Scientist: What stands out at this site is a lone histidine, set on a helical face crowded with lysines and arginines. The target is the large ribosomal subunit protein uL29 from Candidatus Magasanikbacteria, and the binder is a small helical protein. Here are both chains.
Target sequence: MDVAELKQKSMDELRALLSEQRIHLRGLEFQVREGQLKQVHKIALTKKTIARILTLLEADKHVLEQTI
Starting binder sequence: SNEEQLRLLMSAALHLQRNPASEIEDIELLLDYLFDQVDDDVDNDEIEDQILSFAESEGIPVSDEFKEALKIAKARRKARKAAKKAAKAAQ
The histidine is the target's His62. What meets it, and what surrounds it?

Colleague: The binder's His15, on its first helix, packs against His62 and hydrogen-bonds to it. Nearby, binder Leu9, Ala12 and Leu16 lie along the target's Thr55 and Glu58. The second helix brings Leu29, Leu30 and Tyr33 over Lys47, Lys48, Ile50, Ala51 and Leu54, while acidic Glu23, Glu25 and Asp26 face Arg22 and Arg26. The structures, and every effect on binding we discuss, come from a prediction model, not a laboratory measurement, so whether any of these designs really binds is unknown.

Scientist: Say whether Leu8His/Leu30Met raises binding. Leu8, on helix 1, lightly touches the target's Thr55, Ala59 and Gln66; Leu30, on helix 2, packs against Ala51 and Leu54.

Colleague: It doesn't; predicted binding is flat, and the parent sequence stays as it was. His8 only grazes Thr55, while Met30 keeps Ala51 and Leu54 and adds Thr55. Methionine is also hydrophobic and similar in size, which probably explains why it fits there.

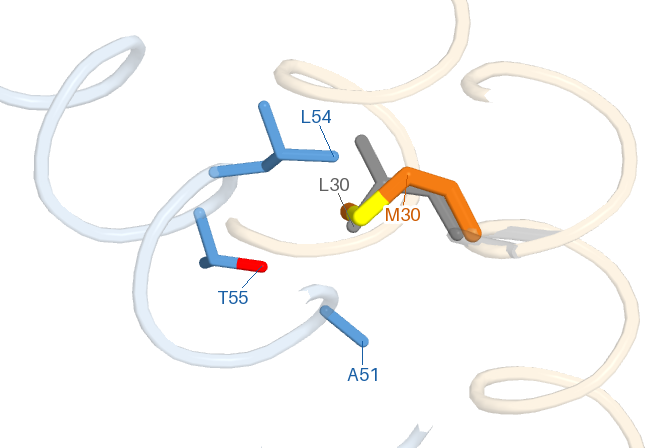
Leu30Met on the binder, with the old side chain gray, the new one orange and the target's Ala51, Leu54 and Thr55 blue. Each close-up shows one of several predicted models, with close polar atoms joined by dashes; the text goes by what most predictions agree on, which may be fewer bonds.

Scientist: Is His15Asp/Tyr33Ile an upgrade? His15 has its contacts with His62, and Tyr33, on helix 2, packs on the target's Lys48 and Ala51 and hydrogen-bonds to Arg52.

Colleague: No, a large downgrade by prediction, so the parent sequence is unchanged. The model finds no reliable placement for this variant, so there are no new contacts to read. Isoleucine lacks tyrosine's aromatic ring, a likely part of the loss, but the two substitutions can't be separated.

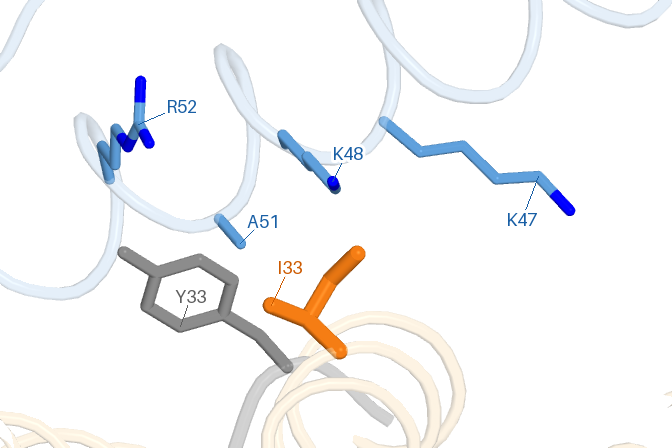
Tyr33Ile on the binder, with the target's Lys47, Lys48, Ala51 and Arg52.

Scientist: After Tyr33His/Val38Ala, how well does this binder bind? Tyr33 is the same residue over Lys48, Ala51 and Arg52; Val38 sits in a loop and has no steady contact with the target.

Colleague: Probably about as well as before, so the parent sequence stays. His33 still packs on Lys48 and Ala51 but loses the hydrogen bond to Arg52. Elsewhere, binder Asp36 gains a salt bridge with Lys48, and Asn19 loses its hydrogen bond to Glu58. Histidine is aromatic too, which may be why this change is tolerated.

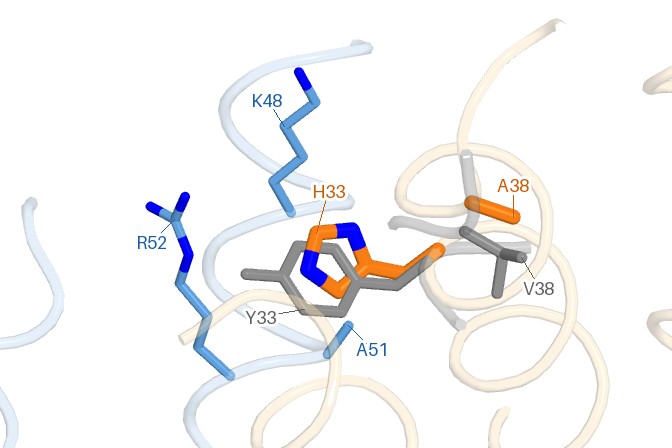
Tyr33His and Val38Ala on the binder, with the target's Lys48, Ala51 and Arg52.

Scientist: Would the Ala12Glu/His15Glu/Leu29Asp/Tyr33Ile variant hurt the binder's grip on the target? Ala12 packs on Glu58, His15 meets His62, Leu29 packs on Lys47 and Ile50, and Tyr33 covers Lys48, Ala51 and Arg52.

Colleague: Yes, the model expects it to weaken binding greatly, and the parent sequence is kept. No dependable docking emerges. One plausible contributor is Glu12, which would put a negative charge beside the target's own Glu58, though four changes at once leave the blame shared.

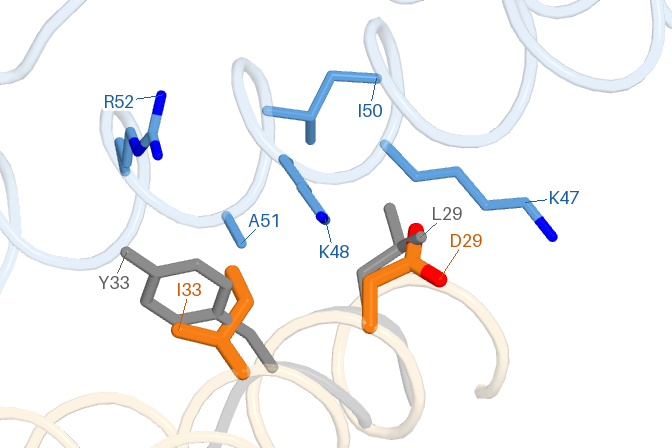
Tyr33Ile and Leu29Asp, laid onto the earlier design's pose, with the target's Lys47, Lys48, Ile50, Ala51 and Arg52.

Scientist: Say whether Ile24Glu/Asp43Ser raises binding. Both residues are in loops, and neither has a steady contact with the target.

Colleague: It does, by prediction, and plainly enough that Glu24 and Ser43 carry forward into the parent sequence. Yet neither new residue touches the target. The one gain is at neighboring Glu23, which now also packs on Arg22. The contacts don't really explain the improvement.

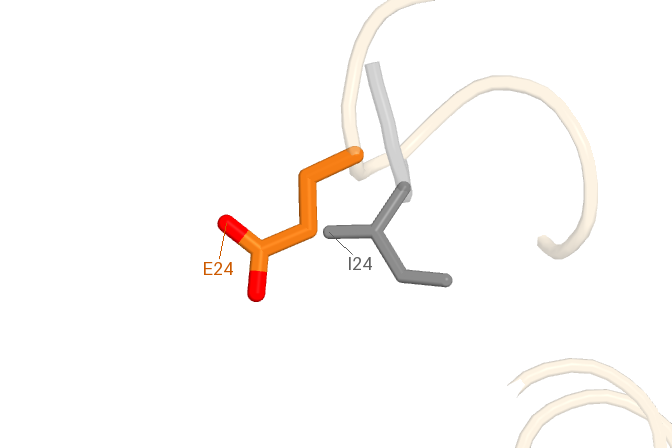
Ile24Glu on the binder, with no target residue close enough to be drawn.

Scientist: Is Leu29Ala/Tyr33Leu an upgrade? In this parent sequence Leu29 packs on Lys47, while Tyr33 packs on Lys48, Ala51 and Arg52 and hydrogen-bonds to Arg52.

Colleague: No, a large predicted downgrade; neither substitution is kept. Ala29 still reaches Lys47, and Leu33 still packs on Lys48 and Ala51, but Arg52 is lost. Binder Ser11 and His15 gain hydrogen bonds to Glu58, while Leu16 and Asn19 lose their contacts with it. Both new side chains are smaller, so the second helix probably covers the target less well.

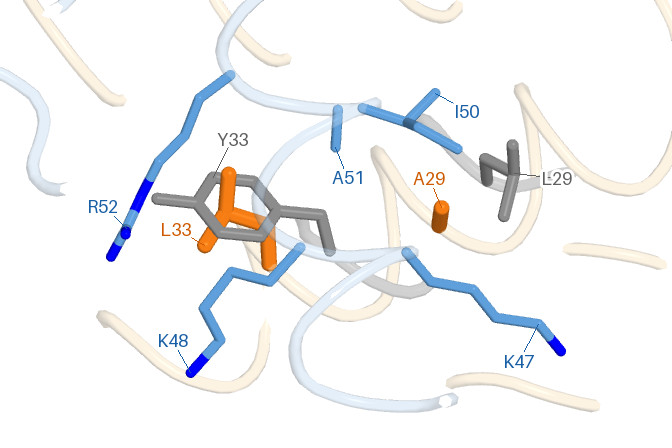
Tyr33Leu and Leu29Ala on the binder, with the target's Lys47, Lys48, Ile50, Ala51 and Arg52.

Scientist: After Leu9Ile/Leu29Tyr, how well does this binder bind? Leu9, on helix 1, packs on Thr55, and Leu29 packs on Lys47.

Colleague: Probably better than before, by a plain margin, so Ile9 and Tyr29 join the parent sequence. Ile9 only brushes Thr55, but Tyr29 packs on Leu25, Lys47 and Ile50, and binder Leu16 now reaches Leu54. The larger aromatic side chain at 29 likely helps by covering more of the target, though the pair was changed together.

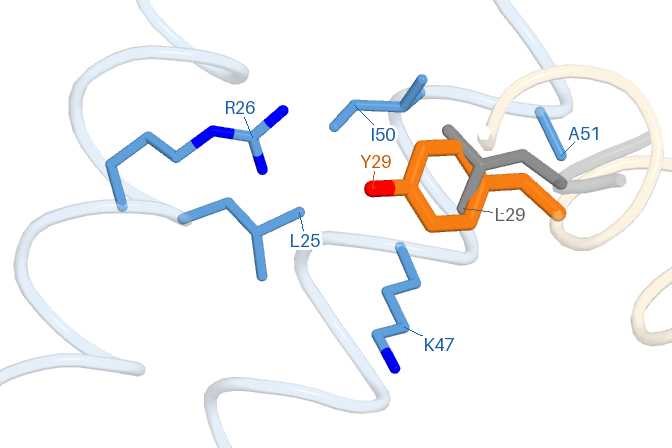
Leu29Tyr on the binder, with the target's Leu25, Arg26, Lys47, Ile50 and Ala51.

Scientist: Would the Leu8Glu/Glu23Gly/Tyr29Asp/Asn44Asp variant hurt the binder's grip on the target? Leu8 lightly touches Thr55 and Ala59. Glu23, in a loop, forms salt bridges with Arg22 and Arg26, and Tyr29 has its three contacts. Asn44, on helix 3, has none.

Colleague: Yes, predicted binding falls sharply, and the parent sequence stands. The model can't place the variant with confidence. Glycine at 23 has no charge to offer the two arginines, which may be one cause among several.

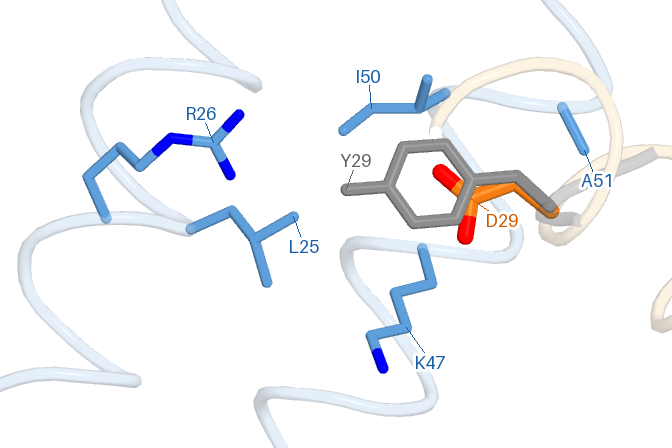
Tyr29Asp, laid onto the earlier design's pose, with the target's Leu25, Arg26, Lys47, Ile50 and Ala51.

Scientist: Say whether Tyr29Trp/Tyr33Arg raises binding. Tyr29 packs on Leu25, Lys47 and Ile50; Tyr33 covers Lys48, Ala51 and Arg52.

Colleague: It doesn't; the model has it lowering binding by a lot, and both tyrosines stay. Again there is no trustworthy pose. Arg33 would bring a positive charge toward Lys48 and Arg52, so repulsion is a reasonable suspicion. That leaves tryptophan at 29 untested on its own.

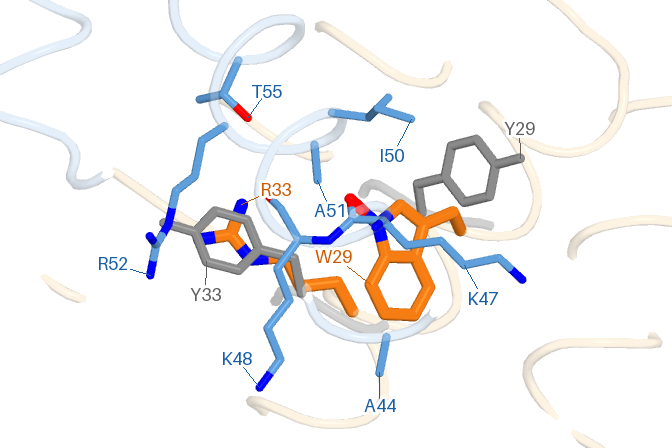
Tyr29Trp and Tyr33Arg on the binder, with the target's Ala44, Lys47, Lys48, Ile50, Ala51, Arg52 and Thr55.

Scientist: Is Leu8Ala/Ile9Leu/Ala12Val/Glu24Ile an upgrade? Leu8 and Ile9 touch the target only lightly, Ala12 packs on Glu58, and Glu24 touches nothing. Positions 9 and 24 would return to their starting residues.

Colleague: No, a large downgrade by prediction, so the parent sequence holds. Ala8 loses its light contact, yet Leu9 packs on Thr55 and Val12 on both Thr55 and Glu58. Ile24 remains clear of the target, and Leu16 lets go of Leu54. These modest shifts don't account for so large a drop.

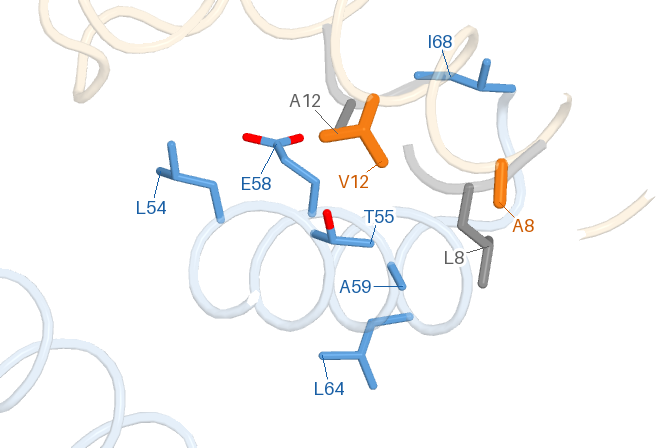
Ala12Val and Leu8Ala on the binder, with the target's Leu54, Thr55, Glu58, Ala59, Leu64 and Ile68.

Scientist: After Leu16Phe/Asn19Ala, how well does this binder bind? Leu16, on helix 1, packs on Leu54 and Glu58; Asn19, in the loop that follows, hydrogen-bonds to Glu58.

Colleague: Probably far less well than before, and neither substitution is adopted. Phe16 keeps Leu54 but not Glu58, Ala19 touches nothing, and Glu23 loses its salt bridge with Arg22. Alanine's side chain can't hydrogen-bond, which may contribute, but Phe16 could be equally to blame.

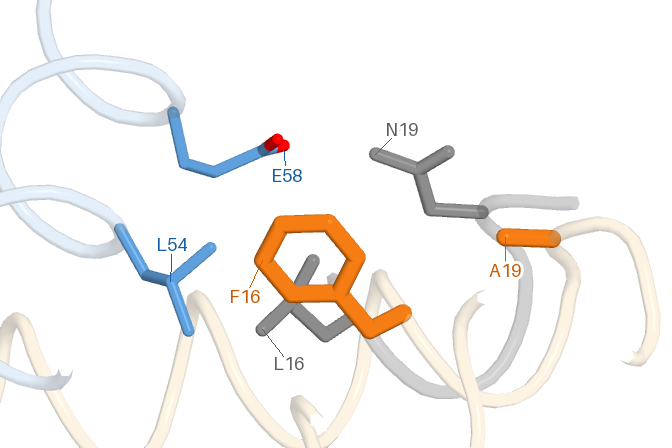
Leu16Phe and Asn19Ala on the binder, with the target's Leu54 and Glu58.

Scientist: Would the Leu8Glu/Glu23Asp/Tyr29Asp/Tyr33Pro variant hurt the binder's grip on the target? Leu8 grazes Thr55 and Ala59, Glu23 pairs with Arg22 and Arg26, and the two tyrosines pack along Leu25, Lys47, Lys48, Ile50, Ala51 and Arg52.

Colleague: Yes, a severe weakening is predicted, and the parent sequence doesn't change. The model offers no convincing complex. Losing both aromatic rings from helix 2 is a likely factor, although the other two substitutions cloud the picture.

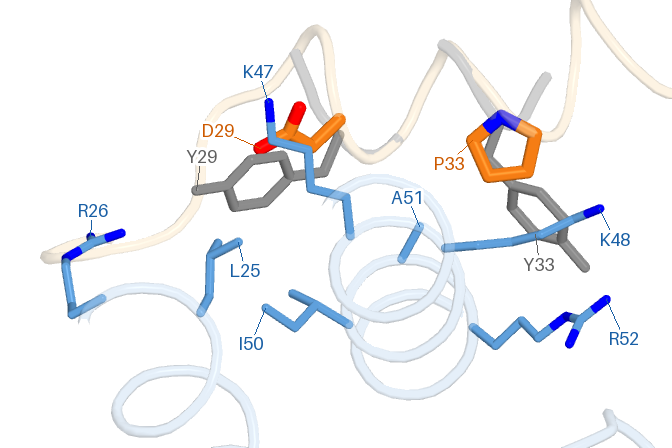
Tyr33Pro and Tyr29Asp, laid onto the earlier design's pose, with the target's Leu25, Arg26, Lys47, Lys48, Ile50, Ala51 and Arg52.

Scientist: Say whether Asn19Glu/Glu25Lys raises binding. Asn19 hydrogen-bonds to Glu58, and Glu25, on helix 2, has a salt bridge with Arg26.

Colleague: It doesn't; predicted binding is flat, and the parent sequence remains. Glu19 forms a salt bridge with the target's Lys61 despite sitting near the like-charged Glu58. Lys25 has no steady contact, and His15 packs on His62. One salt bridge gained and one lost may roughly cancel.

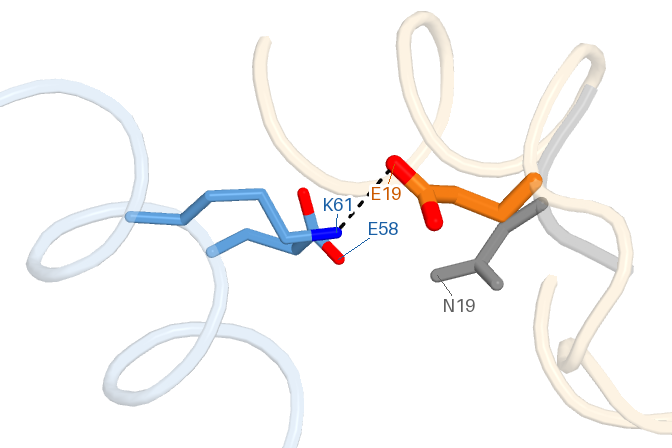
Asn19Glu on the binder, with the target's Glu58 and Lys61.

Scientist: Is Ile9Leu/Tyr29Phe an upgrade? Ile9 brushes Thr55, and Tyr29 packs on Leu25, Lys47 and Ile50.

Colleague: No, a large predicted downgrade, so Ile9 and Tyr29 stay. The whole pose shifts. Phe29 packs on Lys47, Ile50 and Ala51 but misses Leu25, Leu9 just skims Ala51 and Thr55, and Glu23 loses its salt bridge with Arg26. Phenylalanine lacks tyrosine's hydroxyl, but Tyr29 shows no hydrogen bond to the target, so the cause stays open.

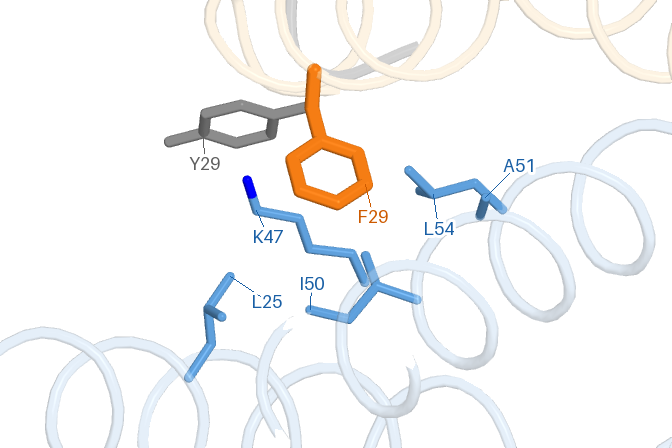
Tyr29Phe, with the old binder laid onto the new pose and the target's Leu25, Lys47, Ile50, Ala51 and Leu54.

Scientist: After Leu16Arg/Glu23Thr/Asp36Val/Gln37Pro, how well does this binder bind? Leu16 packs on Leu54 and Glu58, Glu23 pairs with Arg22 and Arg26, and Asp36, on helix 2, has a salt bridge with Lys48. Gln37 touches nothing.

Colleague: Probably much less well than before, and the parent sequence is retained. The predicted arrangement can't be relied on. Two acidic residues facing a basic surface are gone, a plausible reason, though not one isolated from the other changes.

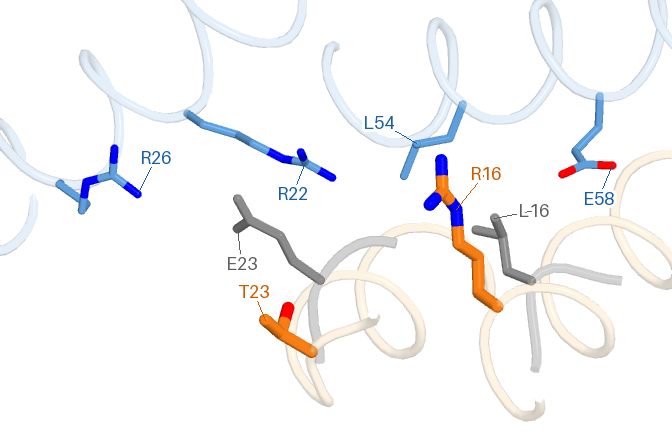
Leu16Arg and Glu23Thr on the binder, with the target's Arg22, Arg26, Leu54 and Glu58.

Scientist: Would the Ala12Gly/Leu16Lys variant hurt the binder's grip on the target? Ala12 packs on Glu58, and Leu16 on Leu54 and Glu58.

Colleague: Yes, the prediction is a large weakening, so both original residues stay. No firm pose comes out. Lys16 would swap a hydrophobic side chain for a charged one beside Leu54, which likely suits that spot poorly, but glycine's share is unknown.

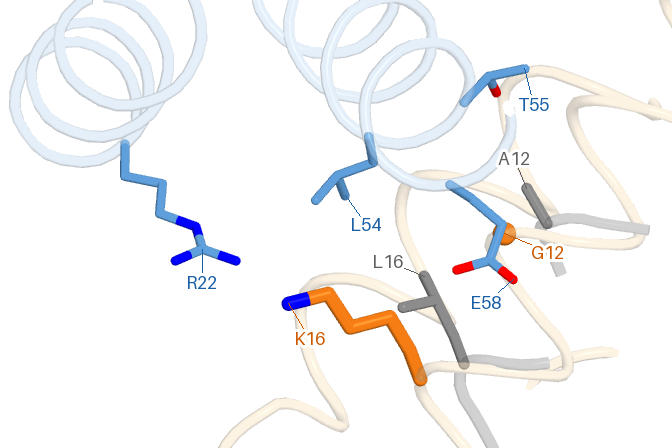
Leu16Lys and Ala12Gly on the binder, with the target's Arg22, Leu54, Thr55 and Glu58.

Scientist: Say whether His15Arg/Asn19Asp/Gln37Phe/Asn44Ser raises binding. In the current parent sequence His15 barely meets Glu58, Asn19 hydrogen-bonds to Glu58, and Gln37 and Asn44 are away from the target.

Colleague: It does, by a plain predicted margin, and all four substitutions enter the parent sequence. Arg15 packs on His62, and Asp19 forms a salt bridge with Lys61 while sitting near like-charged Glu58. Phe37 and Ser44 make no steady contact. Ala12 gains Thr55, and Leu16 loses Leu54. The new charge pairing at Lys61 may help, but no single change can take the credit.

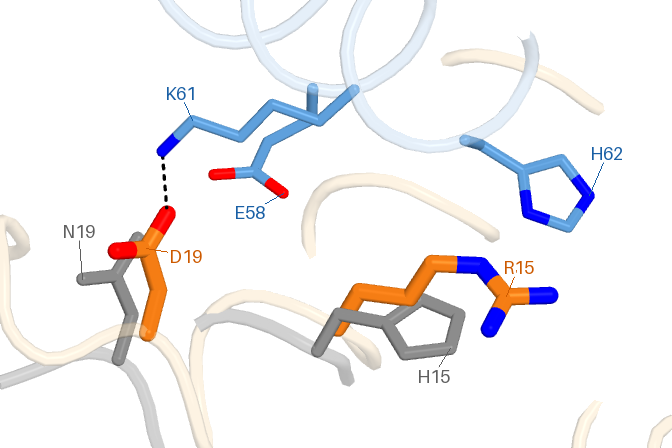
Asn19Asp and His15Arg on the binder, with the target's Glu58, Lys61 and His62.

Scientist: Is Leu8Phe/Tyr33Val an upgrade? Leu8 lightly touches Thr55 and Ala59; Tyr33 packs on Lys48, Ala51 and Arg52.

Colleague: No, a large downgrade by prediction, and the parent sequence is untouched. Phe8 does pack on Thr55 and Ala59, but Val33 keeps only Lys48 and Ala51, and Tyr29 loses Leu25. Valine is smaller and has no ring, which probably costs more than Phe8 brings.

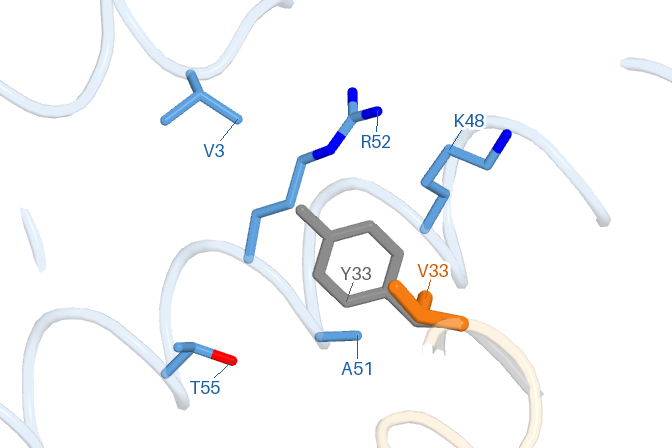
Tyr33Val on the binder, with the target's Val3, Lys48, Ala51, Arg52 and Thr55.

Scientist: So which sequence comes out best overall?

Colleague: The one carrying His15Arg/Asn19Asp/Gln37Phe/Asn44Ser on top of Ile24Glu/Asp43Ser and Leu9Ile/Leu29Tyr. It is predicted to bind far better than the starting design.
Final binder sequence: SNEEQLRLIMSAALRLQRDPASEEEDIEYLLDYLFDFVDDDVSSDEIEDQILSFAESEGIPVSDEFKEALKIAKARRKARKAAKKAAKAAQ

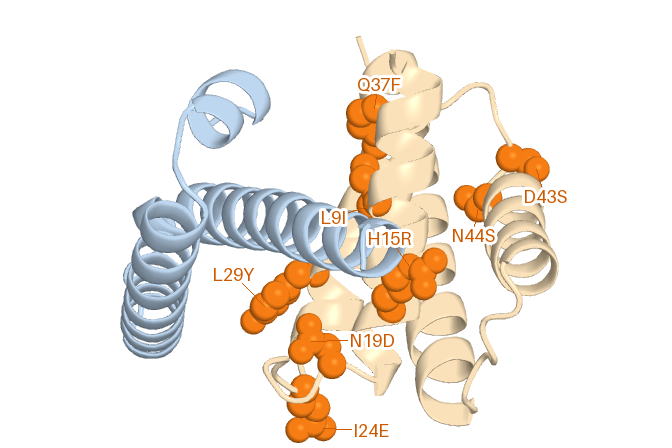
The whole final complex, with the target pale blue, the binder pale orange and the side chains that differ from the start as orange spheres.

Scientist: What does this target want from a binder, then?

Colleague: The predictions favor an aromatic residue at 33, over Lys48, Ala51 and Arg52. Histidine holds steady there, while isoleucine, leucine, valine, arginine and proline all appear in variants that fall badly, always with other changes. At 29 they favor tyrosine against Leu25, Lys47 and Ile50; alanine, aspartate, phenylalanine and tryptophan each come with large losses, none tested alone.

Scientist: And the rest of the interface?

Colleague: Leucine suits 16, near Leu54 and Glu58, and a small alanine suits 12. Position 30 accepts leucine or methionine against Ala51 and Leu54. Acidic residues suit the basic patches: Glu23 and Asp26 toward Arg22 and Arg26, and Asp36 toward Lys48, though Asp26 was never varied. At 19, an acid can reach Lys61, and at 15, arginine can pack on His62.

Scientist: What is best avoided?

Colleague: Acids at 12 or 15, a positive charge at 33, and loss of the acid at 23 all accompany large predicted drops, though never in isolation. The benefit linked to Glu24 and Ser43 remains unexplained by contacts, so it is worth keeping but not worth turning into a rule.